# Swapping side chains on a minibinder for a bacterial DUF4258 protein

A strand tyrosine stood out at this site, lying against both the binder's third helix and the loop after it. It belonged to the target, a bacterial DUF4258 domain-containing protein, which was paired with a 91-residue minibinder. All structures and binding outcomes here were computed, and none was checked by experiment.

Target sequence: MISTKEVREAIEYGKIIKDYPDDKYGPSCLIYGKTTHGRPIHIHCSYPTRPLIKIITVYEPDPALWINFEIRR

Starting binder: SEEERERKLALLEIAKAYRDGEDPEEVYESYRRYADKVFENPENELSSEELNTLAYLNARLRERMGVDDGPEKPMSDEEFERFIEEVERLR

Each variant was made from, and compared with, the incumbent: the best design up to that point.

## E45→M/L51→Y/A55→V

Binder loop residue E45 lay against target M1 and S3. In helix 3, L51 touched target I2 and V58, while A55 met target Y59 and hydrogen-bonded through its backbone to T57.

Together, the swaps seemed to diminish predicted affinity sharply. The new residues kept those partners, and Y51 added a hydrogen bond to the target's I2 backbone. However, binder P42, S48 and P74 lost contacts with target K5, E60 and Y59, respectively. Extra bulk on helix 3 may have shifted the binder, though no swap was isolated.

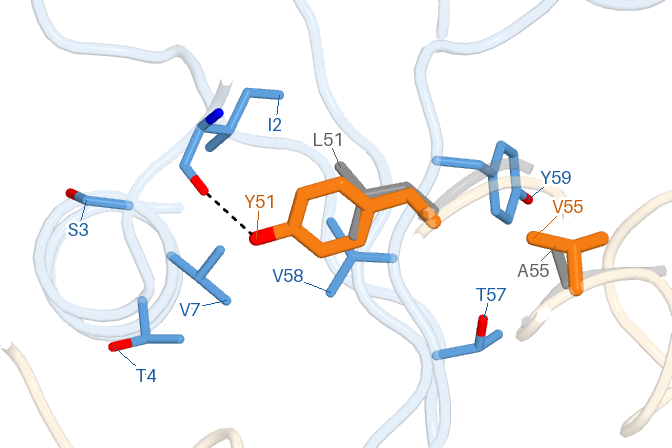
L51→Y/A55→V near target I2, T57, V58 and Y59, with old side chains gray, new ones orange and target residues blue. Only one of the repeated predictions is pictured each time, with dashes for its possible hydrogen bonds; the text goes by what most predictions agree on, which may be fewer bonds.

## Y31→F/V67→D/E72→I

Y31, in binder helix 2, touched target I56 and hydrogen-bonded to its backbone. Binder loop residue V67 rested on target K24, and E72 grazed target Y59 and L65.

In the prediction, this combination appeared neutral. F31, lacking the hydroxyl, moved to target T57, D67 found no steady partner, and I72 reached target W66 and R72. Gains and losses may have cancelled.

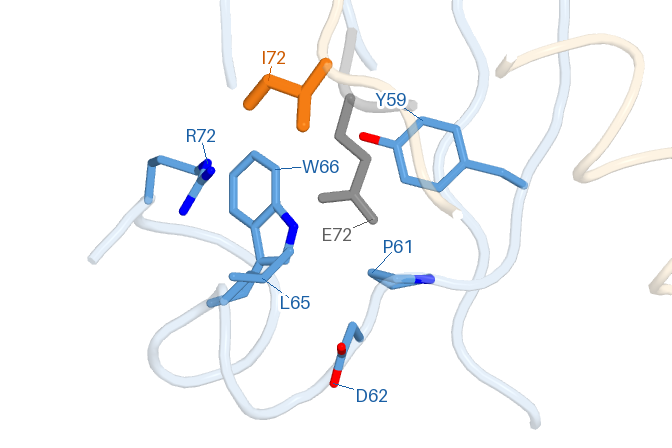
E72→I beside target Y59, W66 and R72.

## Y34→F/N58→H/R62→A

Binder Y34, in helix 2, had no steady target contact. In helix 3, N58 brushed target H44, I56 and T57, and R62 formed a salt bridge with target D23.

The computed call on binding was unfavorable. H58 settled against target I56 and T57, but F34 and A62 had no steady partners, and binder M65 and V67 slipped off target Y25 and K24. Losing the salt bridge plausibly released this loop, although the other swaps could have contributed.

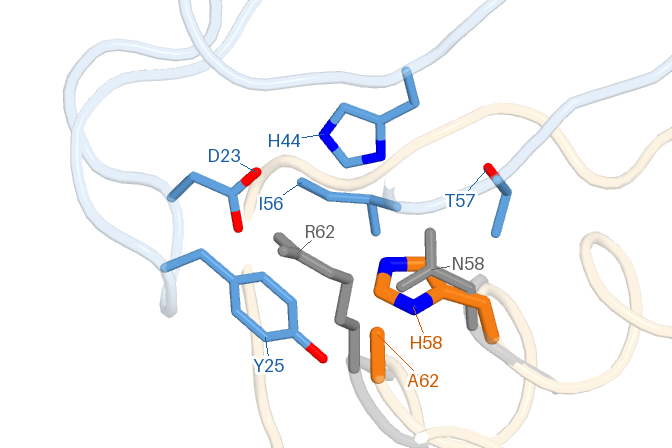
N58→H/R62→A with target D23, Y25, H44, I56 and T57.

## S47→D

Binder loop residue S47 only skimmed target M1. After the swap, the predicted grip stayed about as it was. Aspartate remained just as peripheral, so its charge probably had little to act on.

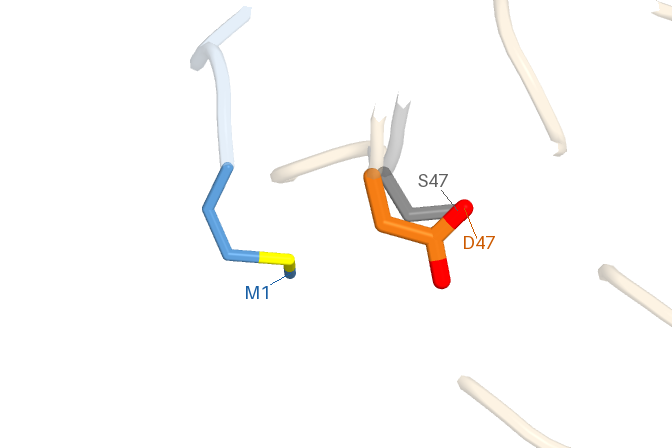
S47→D next to target M1.

## N44→Y

N44, in the same binder loop, shared a backbone-to-backbone hydrogen bond with target T4. With tyrosine, the binder was predicted to bind about as tightly. That bond survived and the backbone gained further bonding to T4, while some contacts elsewhere lapsed. A main-chain interaction would be expected to tolerate a different side chain.

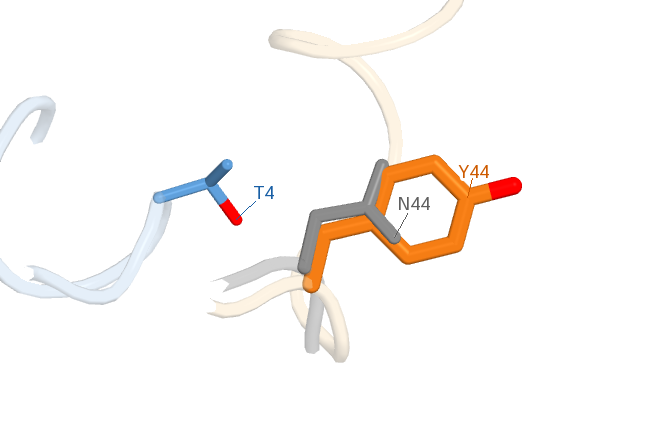
N44→Y next to target T4.

## D36→W

D36, in binder helix 2, formed a salt bridge with target K54. The modelled verdict on tryptophan was neutral. Its ring lay against target L52 and K54, so nonpolar contact may have compensated for the missing charge pair.

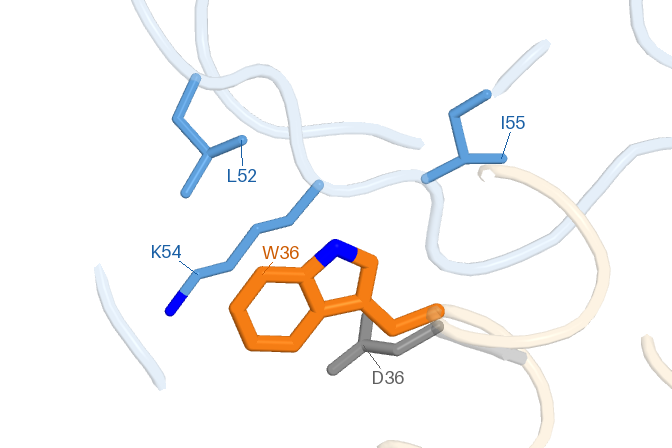
D36→W with target L52, K54 and I55.

## E72→D

Binder E72 sat in the loop after helix 3, at the fringe of target Y59 and L65. Shortening it seemed to leave predicted affinity intact. D72 touched target Y59 and W66, hydrogen-bonded to W66 and formed a salt bridge with target R72. The contacts did not explain the lack of benefit. The starting design remained the incumbent.

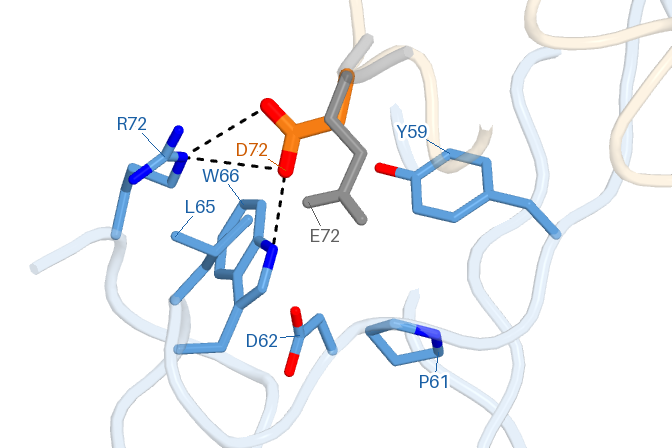
E72→D among target Y59, W66 and R72.

## E50→V

E50, in binder helix 3, had no steady target partner. Valine appeared to boost predicted binding, and this variant became the incumbent. V50 had no steady partner either, and binder P71 lost its contact with target Y59. The interface offered no explanation, though removing a charge might have acted indirectly.

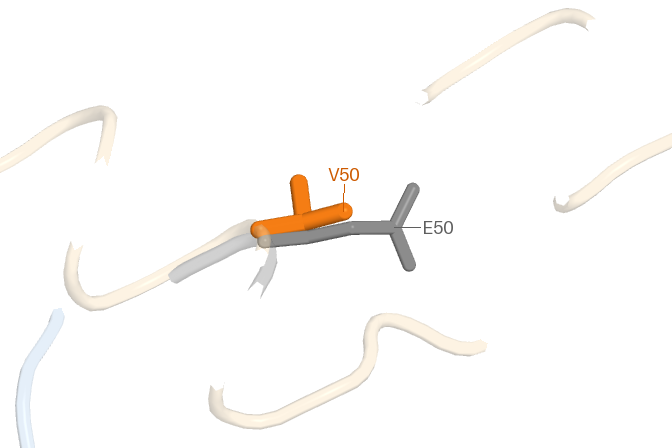
E50→V, with no target residue close enough to draw.

## P42→E

Binder loop residue P42 rested on target K5, and their backbones were hydrogen-bonded. The computed call on glutamate was favorable, so it joined V50 in the incumbent.

E42 kept the K5 interactions and also reached target R8, while binder P71 regained target Y59. An acidic side chain could suit this basic patch, although no salt bridge appeared. Removing proline also frees a backbone NH and relaxes the loop's geometry, which may have helped.

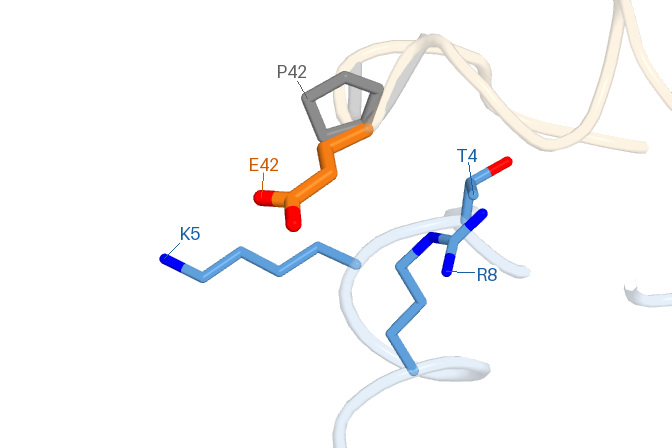
P42→E with target T4, K5 and R8.

## N41→D

In the incumbent, binder loop residue N41 made only glancing contact with target T4. The swap kept the predicted grip roughly unchanged. Aspartate, similar in size, was equally marginal and apparently gained nothing from its charge.

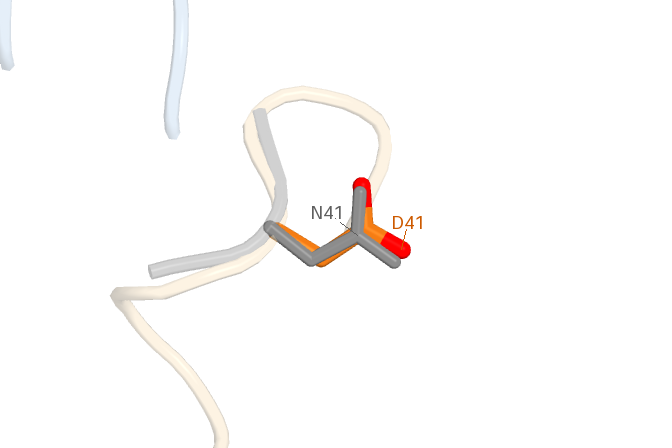
N41→D, with no target residue near enough to be shown.

## R32→K

R32, in binder helix 2, leaned on target I56. With lysine, the binder appeared to bind just as tightly in the model. K32 left I56 and merely brushed target Y25, suggesting that the arginine contact was dispensable in this background.

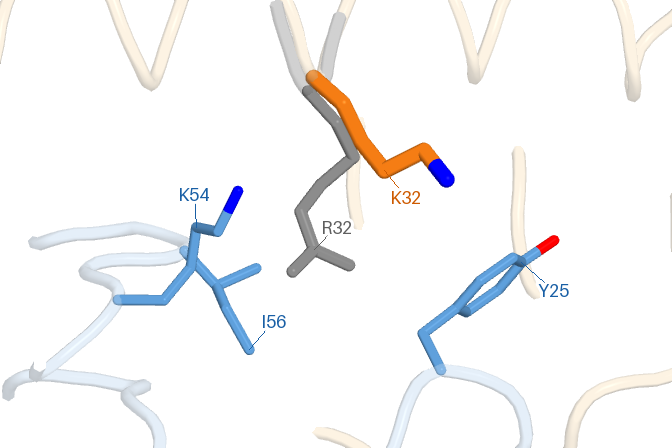
R32→K with target Y25, K54 and I56.

## F39→N

F39, in binder helix 2, nestled among target T4, I55 and V58, and its backbone hydrogen-bonded to target R8. The predicted verdict on asparagine was unfavorable.

N39 kept T4, I55 and the R8 bond, and added a hydrogen bond to T4, but no longer reached V58. A small amide probably could not replace the ring's coverage of this largely nonpolar patch. Binder D69 also came near the like-charged target D22.

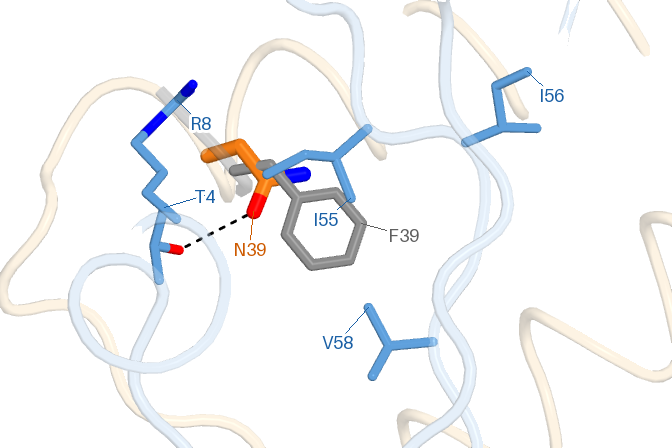
F39→N among target T4, R8, I55 and V58.

## E25→D

E25, in binder helix 2, made a salt bridge with target K24. The shorter acid seemed to diminish predicted affinity. The bridge persisted, but binder V67, D69 and S48 lost interactions with target K24, D23 and E60, respectively. Holding the lysine with less reach may have disturbed the surrounding fit.

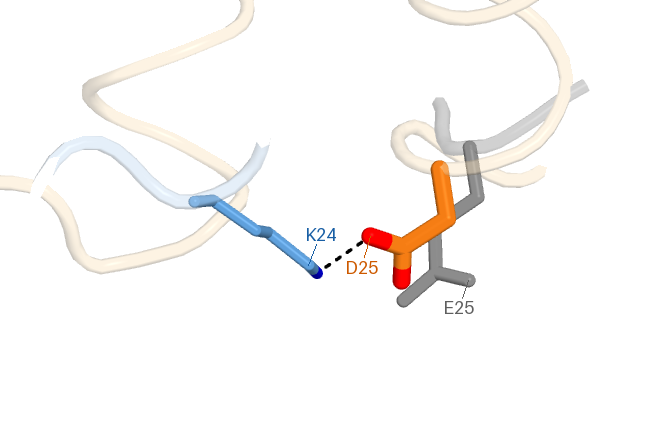
E25→D next to target K24.

## R5→L/A35→E/K73→P

Binder R5, in helix 1, and K73, in a loop, had no steady target contacts. A35, in helix 2, grazed target I55 and I56.

The trio appeared to boost modelled binding and was carried into the incumbent. E35 lay against target T57 and hydrogen-bonded to it, L5 had no steady partner, and P73 skimmed target R72. Binder R32 gained a hydrogen bond to the target's I56 backbone as Y31 lost one, and F39 reached target V7. The bridge from binder E25 to target K24 disappeared.

Glutamate's reach toward the polar T57 was a plausible contributor, but proline could also have steadied its loop, and the credit could not be divided.

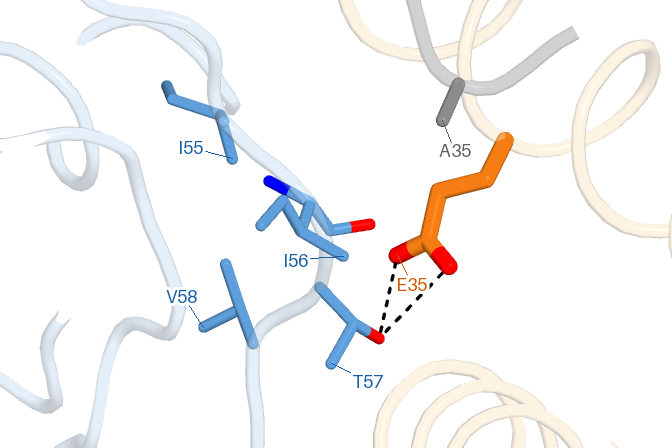
A35→E with target I55, I56, T57 and V58.

## L46→E

Binder loop residue L46 was hydrogen-bonded to target I2, backbone to backbone. The computed call on glutamate was neutral. That bond remained, although binder F39 lost contacts with target V7 and R8. As at position 44, the main chain seemed to matter more than the side chain.

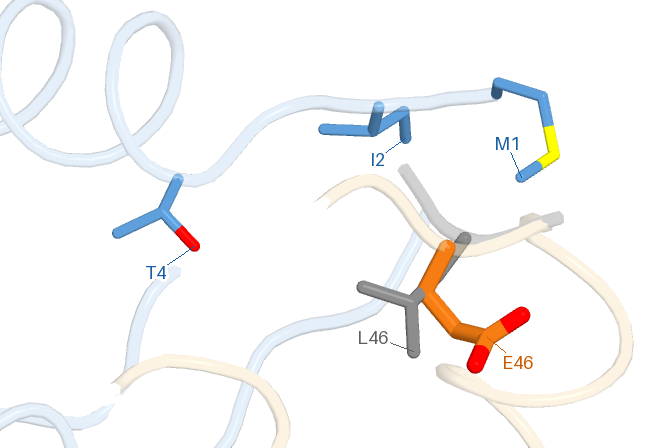
L46→E with target M1, I2 and T4.

## E4→R/R33→E/E35→A

E4, in binder helix 1, brushed target M1. In helix 2, R33 had no steady partner, while E35 touched and hydrogen-bonded to target T57.

These swaps loosened the predicted grip and were not kept. R4 settled on target M1 and E33 had no steady contact, while A35 gave up T57 and only grazed target I56. Binder F39 also lost target V7. This was consistent with a useful role for E35, but the accompanying charge reversals prevented a clean test.

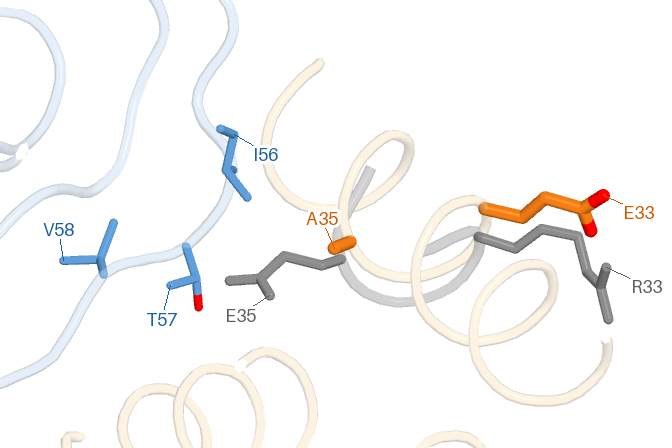
R33→E/E35→A near target I56, T57 and V58.

## The resulting design

The best design carried R5→L/A35→E/P42→E/E50→V/K73→P. It was predicted to bind far better than the start, with a confidently modelled interface.

Final binder: SEEELERKLALLEIAKAYRDGEDPEEVYESYRRYEDKVFENEENELSSEVLNTLAYLNARLRERMGVDDGPEPPMSDEEFERFIEEVERLR

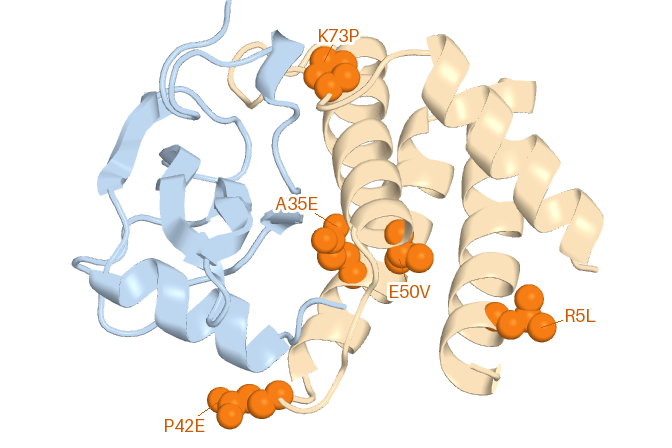
The final complex, with the target pale blue, the binder pale orange and side chains changed from the start as orange spheres.

## What this target wants from a binder

The predictions favored a large nonpolar side chain at binder position 39, covering target T4, V7, I55 and V58. Next to it, the binder loop through positions 41 to 46 gripped target I2, T4 and K5 mainly by backbone hydrogen bonds. Positions 44 and 46 tolerated very different side chains, while 42 did better with glutamate than proline.

Along the target's strands, the favored design placed E35 against T57, L51 against I2 and V58, and a small A55 against Y59. Binder S48 hydrogen-bonded to target R39 and E60, and the positive R62 paired with target D23. Support for the choices at 35, 51, 55 and 62 came only from combined swaps. Away from the contacts, valine was preferred to glutamate at binder position 50, for unclear reasons.

The models argued against a small polar residue at binder position 39, shortening E25, and the combination that enlarged positions 51 and 55. They also cautioned against trusting a salt bridge alone: removing one at binder position 36 and adding one at 72 each left predicted binding about the same.